The target was the NlpC/P60 domain of Cgl2188, a probable endopeptidase from Corynebacterium glutamicum.

Target sequence: ASTGQAIVDAARTKIGSPYGWGATGPNAFDCSGLTSWAYSQVGKSIPRTSQAQAAQGTPVAYSDLQAGDIVAFYSGATHVGIYSGHGTVIHALNSSTPLSEHSLDYMPFHSAVRF

Starting antibody Fv: VH: EVQLVESGGGLVQPGGSLRLSCAASGFDFDLFFYNWVRQAPGKGLEWVGEIRKLDYVTTTHYAESVKGRFTISRDDSKNSLYLQMNSLKTEDTAVYYCARTPFPFLGYSSEDLLEHPWGQGTTVTVSS VL: DIVMTQTPLSLSVTPGQPASISCKSSQSYLKIPRGRSINWVLQKPGQSPQRLIYEASNRDSGVPDRFSGSGSGTDFTLKISRVEAEDVGVYYCMQEWDLLTFGQGTKLEIK

The site consisted mostly of loops and included target Y19–G22, D30–S32, Y74–H79, L93–T97 and D105–P108, which mixed aromatic side chains with small polar groups. All structures and binding outcomes described here were computed, and none was measured. Binder residues are marked HC (heavy chain) or LC (light chain) and numbered sequentially along each chain. Each variant was compared with the baseline, the best design up to that point.

## Variant 1: HC V57E/P104Y

When HC V57E/P104Y was made, the binder was predicted to bind about equally well. HC position 57, in CDR-H2, only grazed the target as either valine or glutamate. In CDR-H3, HC P104 had rested against target Y74, whereas tyrosine merely brushed target Y74 and Y106. Hydrogen bonds gained elsewhere may have offset the losses. Neither edit was kept.

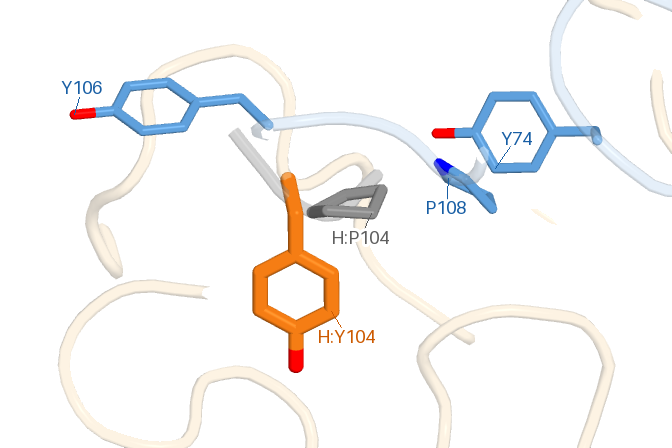
HC P104Y is shown with target Y74, Y106 and P108, with the old side chain gray, the new one orange and target residues blue. Throughout, dashed lines are the polar contacts of just the one model drawn; some don't hold up in repeat predictions, and the text doesn't count them.

## Variant 2: HC F33W/Y56M

With HC F33W/Y56M, the modelled binder gripped the target better. Tryptophan at HC 33, in CDR-H1, preserved the contact with target Y74 while offering a broader ring surface. HC Y56 had lain against target G22, R48 and T49, of which methionine retained only R48. HC R52 also gained a hydrogen bond to target T78. This comparison did not separate the two edits, and both entered the baseline.

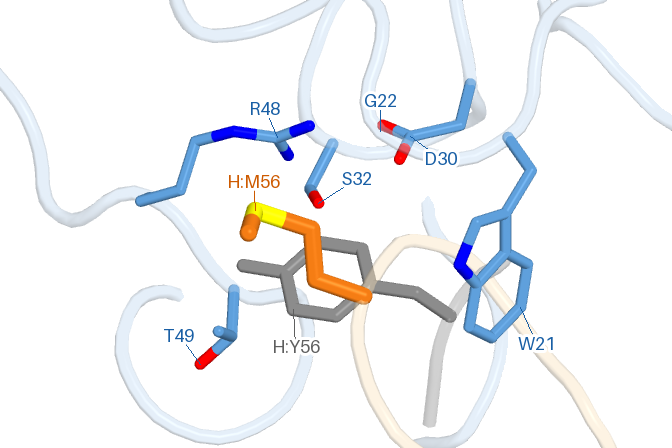
HC Y56M is shown with target W21, G22, R48 and T49.

## Variant 3: HC M56Y

Predicted binding with HC M56Y worsened. The restored tyrosine touched target W21, G22, R48 and T49, where methionine had met only R48, so the extent of contact did not explain the result. The reversal did show that methionine was preferred alongside HC W33, and it was retained.

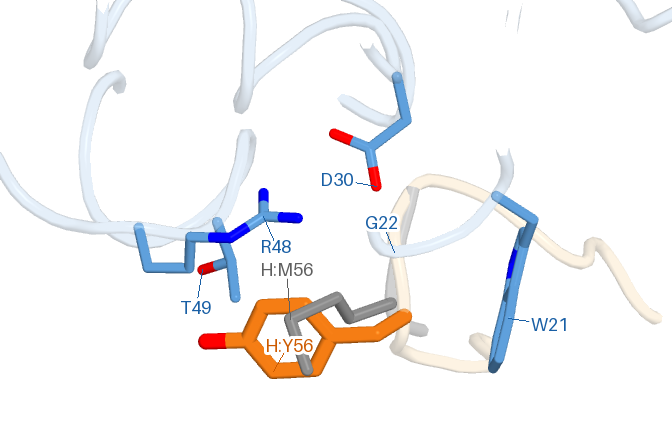
HC M56Y is shown with target W21, G22, R48 and T49.

## Variant 4: HC W33L

When HC W33L was made, the binder was predicted to bind far worse. Tryptophan had leaned on target Y74, but the leucine variant could not be placed reliably on the target. A smaller, aliphatic side chain probably could not replace the contact between aromatic rings. HC W33 stayed.

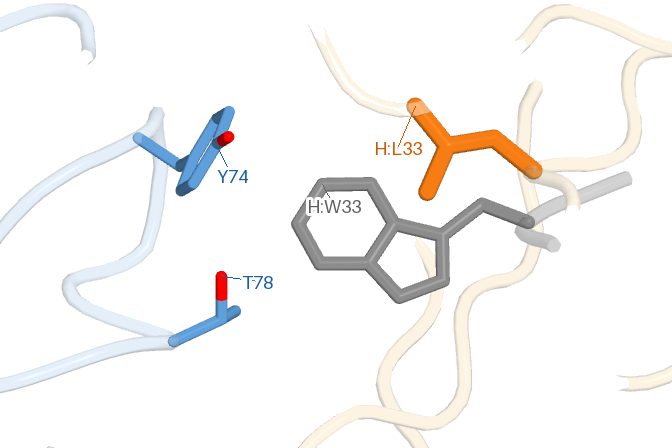
HC W33L is shown with target Y74 and T78.

## Variant 5: HC D55R/LC D98W

With HC D55R/LC D98W, the computed grip was about the same. The HC aspartate had hydrogen-bonded to target S32 and S50, and the LC aspartate to target S75. The variant adopted a different pose, in which HC R55 formed a salt bridge with target D9 and LC W98 lay against target K14 and G16–P18. The tie therefore did not show that the original site tolerated these residues. Neither edit was kept.

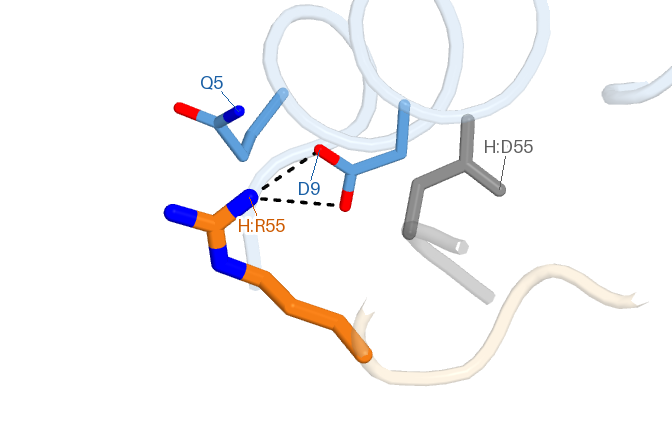
HC D55R is shown with target Q5 and D9, with the old binder overlaid on the new pose.

## Variant 6: HC L31K/F103P

Predicted binding with HC L31K/F103P worsened sharply. HC L31 had contacted target N94 and S96, and HC F103 had met target Y74. No dependable model of the new complex emerged. Placing a charge at a nonpolar position, removing a ring or constraining CDR-H3 with proline could each have contributed. Both edits were discarded.

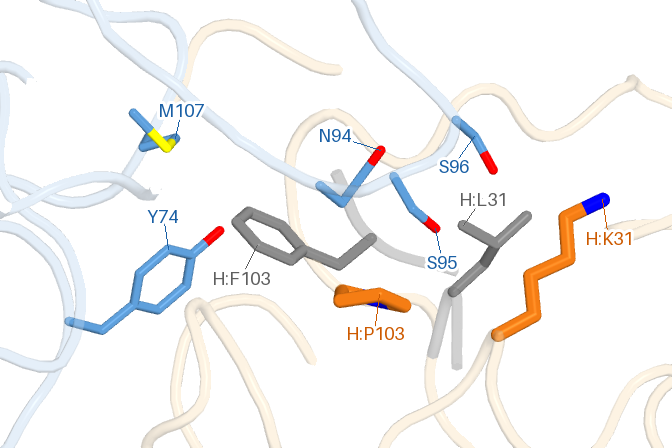
HC L31K/F103P is shown with target Y74, N94 and S96.

## Variant 7: HC K53I

When HC K53I was made, the binder was expected to bind worse. Lysine had lain against target W21, whereas isoleucine found no stable partner. Nearby hydrogen bonds to target T78 and the S32 side chain were also lost. The shorter, branched side chain probably could not reach the indole ring. The baseline was unchanged.

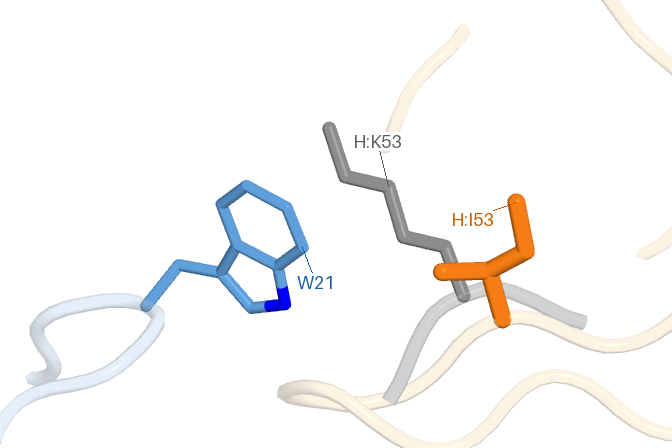
HC K53I is shown with target W21.

## Variant 8: HC M56F

With HC M56F, the modelled binder gripped the target less well. Methionine had touched target R48, but the phenylalanine complex was too uncertain to interpret. Together with variant 3, this suggested that a flexible chain suited the position better than a rigid ring, with or without a hydroxyl. HC M56 was kept.

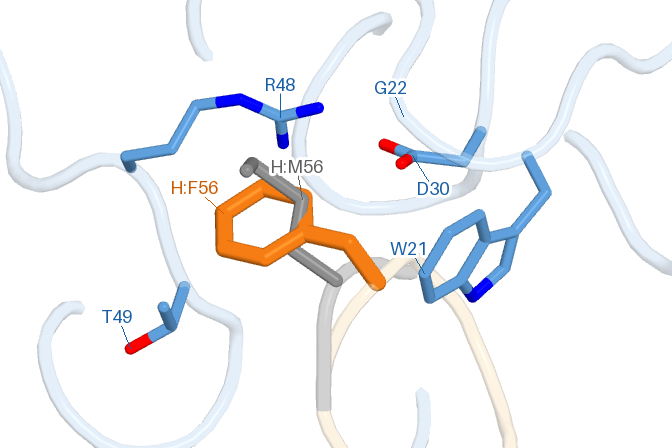
HC M56F is shown with target W21, G22, R48 and T49.

## Variant 9: HC T59Q

Predicted binding with HC T59Q improved. Threonine had simply rested against target T78, whereas glutamine hydrogen-bonded to that residue and to the backbone of target G76. Its longer reach and its amide, both donor and acceptor, plausibly suited this polar loop. Framework residue HC H61 also gained a hydrogen bond to the backbone of target S75. The edit joined the baseline.

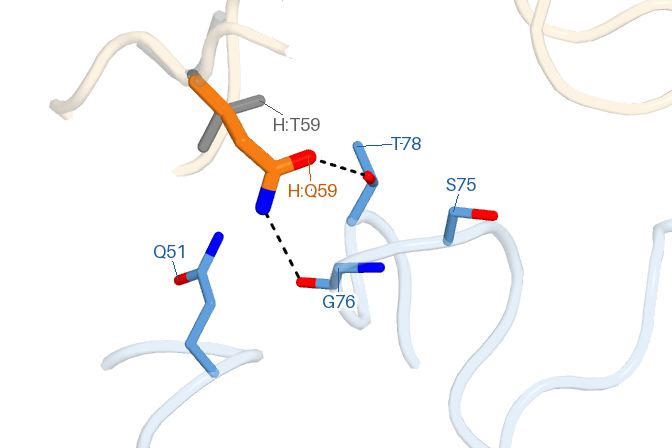
HC T59Q is shown with target S75, G76 and T78.

## Variant 10: LC D98N

When LC D98N was made, the binder was predicted to bind far worse. This CDR-L3 aspartate had sat against target Y74 and P108 and hydrogen-bonded to both the backbone and side chain of target S75. The variant yielded no trustworthy binding geometry. Asparagine is similar in size but neutral, with a donor in place of one acceptor, so the carboxylate probably mattered in this pose. LC D98 stayed.

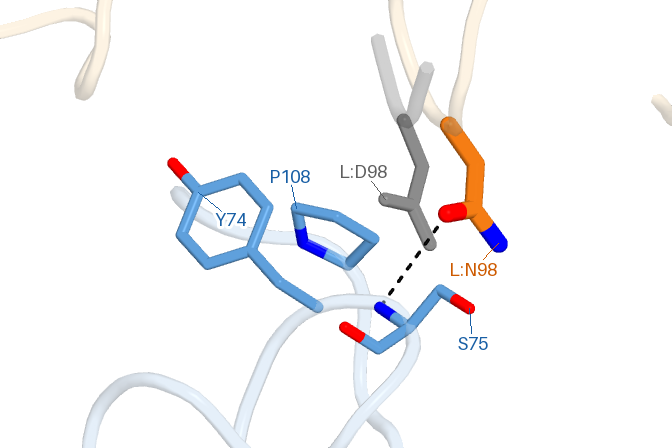
LC D98N is shown with target Y74, S75 and P108.

## Variant 11: HC W33Y/K53I

With HC W33Y/K53I, the computed grip was much weaker. HC W33 had contacted target Y74 and T78, and HC K53 had contacted target W21. The new residues could not be located with confidence. HC K53I had already been unfavorable alone, so tyrosine may have added to the loss, but its effect was not isolated. Neither edit was kept.

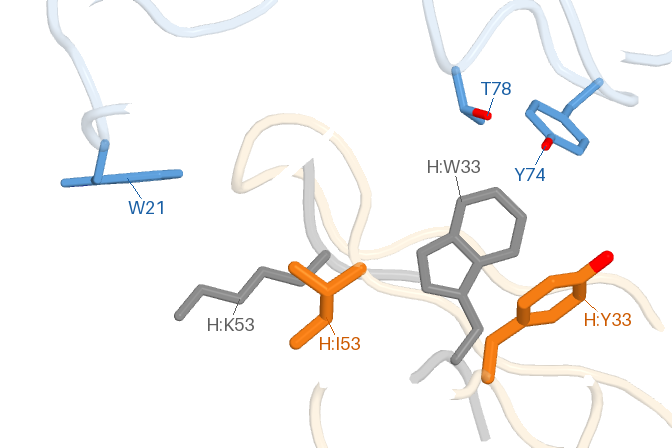
HC W33Y/K53I is shown with target W21, Y74 and T78.

## Variant 12: HC K53Y/L54H

Predicted binding with HC K53Y/L54H improved. Tyrosine preserved the lysine's contact with target W21, now using an aromatic side chain. Histidine kept the leucine's contact with target T78 and added a hydrogen bond to target H79, which a leucine side chain cannot form. Neighboring HC D55 traded its bonds to target S50 for bonds to target Y19 and the C31 and S32 backbone. Both edits entered the baseline, with their separate contributions unresolved.

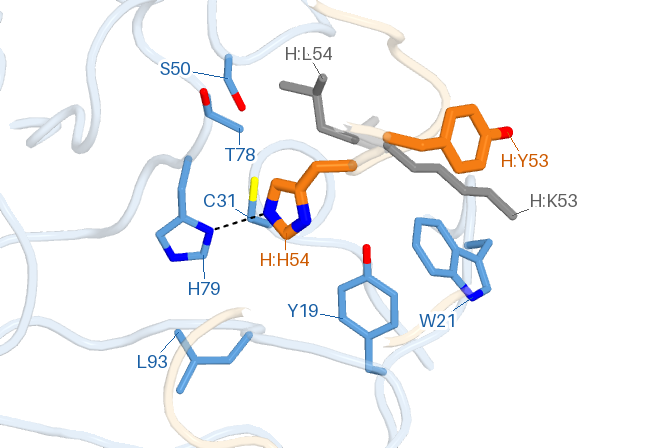
HC K53Y/L54H is shown with target Y19, W21, C31, T78 and H79.

## Variant 13: LC K31W

When LC K31W was made, the binder was expected to bind about equally well. The CDR-L1 lysine had formed a salt bridge with target D105, while tryptophan settled against target S103 and Y106. The new packing, together with added CDR-H3 contacts, may have compensated for the lost charge pair. The edit was not carried forward.

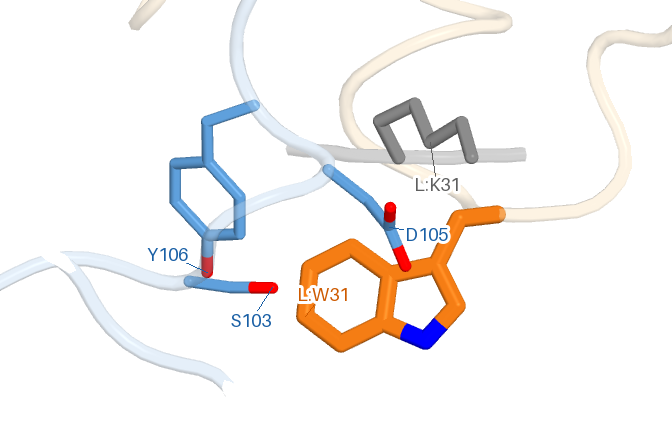
LC K31W is shown with target S103, D105 and Y106.

## Variant 14: HC L106Y

With HC L106Y, the modelled grip stayed about the same. Both leucine and tyrosine only skimmed target N94 and S96, suggesting that this CDR-H3 position was peripheral. Other contacts in the loop shifted without an evident net benefit, and HC L106 was retained.

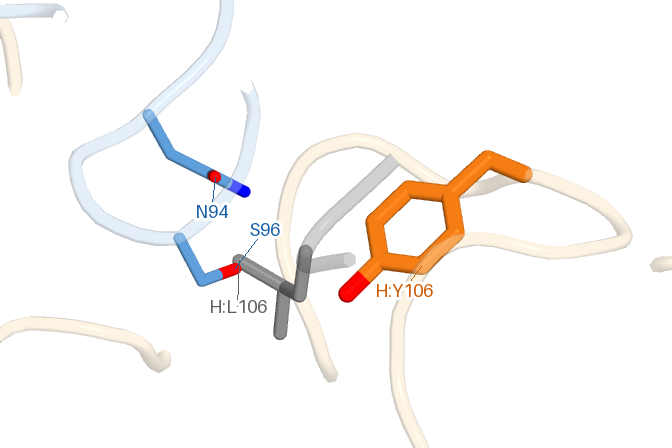
HC L106Y is shown with target N94 and S96, with the old binder overlaid on the new pose.

## Variant 15: HC D55N

Predicted binding with HC D55N worsened. Asparagine removed a negative charge close to target D30 and kept the hydrogen bonds to target Y19 and the C31 backbone, but lost the bond to the target S32 backbone. That bond, along with contacts lost by HC F105 and LC K31, may have outweighed any relief from repulsion. HC D55 stayed.

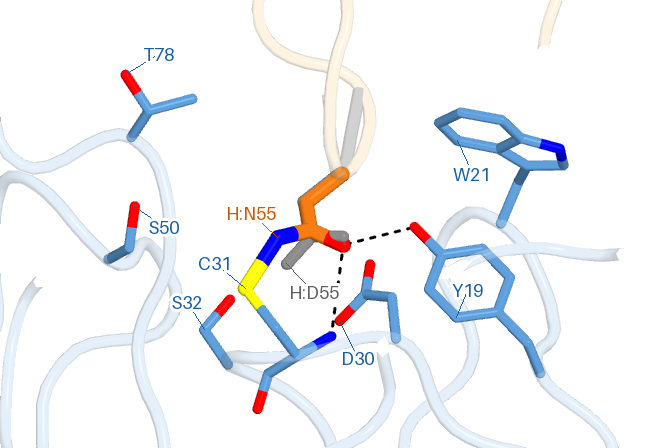
HC D55N is shown with target Y19, D30, C31 and S32.

## Variant 16: HC D55T/LC D98S

When HC D55T/LC D98S was made, the binder was predicted to bind far worse. The edits removed the carboxylates that had bonded to target Y19, C31, S32 and S75, and no reliable pose was obtained. Short hydroxyl side chains presumably lacked the necessary reach and charge, although the loss could not be assigned to either edit. Both were discarded.

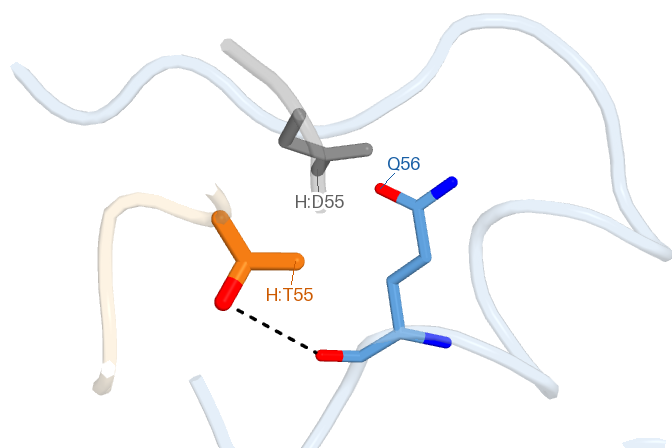
HC D55T is shown with target Q56, with the old binder overlaid on the new pose.

## Final design and preferences of the site

The best design was variant 12, which carried HC F33W/K53Y/L54H/Y56M/T59Q. It was predicted to bind far better than the starting Fv, and its interface was modelled with confidence.

Final sequence: VH: EVQLVESGGGLVQPGGSLRLSCAASGFDFDLFWYNWVRQAPGKGLEWVGEIRYHDMVTQTHYAESVKGRFTISRDDSKNSLYLQMNSLKTEDTAVYYCARTPFPFLGYSSEDLLEHPWGQGTTVTVSS VL: DIVMTQTPLSLSVTPGQPASISCKSSQSYLKIPRGRSINWVLQKPGQSPQRLIYEASNRDSGVPDRFSGSGSGTDFTLKISRVEAEDVGVYYCMQEWDLLTFGQGTKLEIK

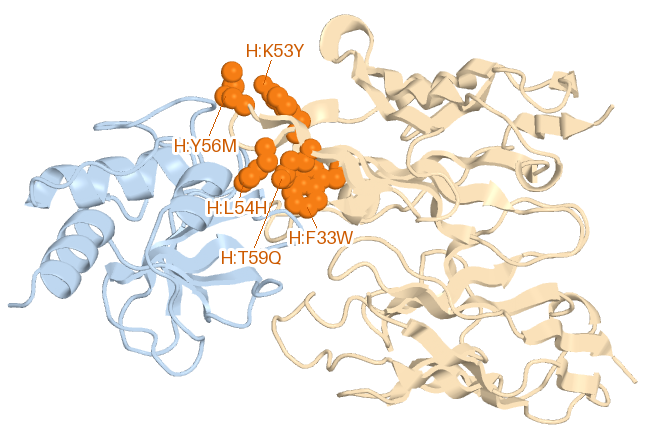
The whole final complex is shown with the target pale blue, the binder pale orange and side chains that differ from the start as orange spheres.

The predictions favored an interface centered on CDR-H2. They preferred a long or aromatic side chain at HC 53 against target W21, with tyrosine there paired with histidine at HC 54, which bonded to target H79. They also favored aspartate at HC 55 for the target C31–S32 backbone, flexible methionine at HC 56, which finally lay against target W21, and glutamine at HC 59 for target G76 and T78.

Outside that loop, they favored tryptophan at HC 33 against target Y74 and aspartate at LC 98 for target S75. HC F103, P104 and F105 and LC W97 supplied nonpolar contacts across target Y74, L93 and Y106–P108.

In this pose, the predictions argued against neutralizing either aspartate, placing leucine at HC 33 or isoleucine at HC 53, and using tyrosine or phenylalanine at HC 56. The HC L31K/F103P pair was also disfavored, while larger aromatic residues at LC 31 and HC 106 brought no predicted gain.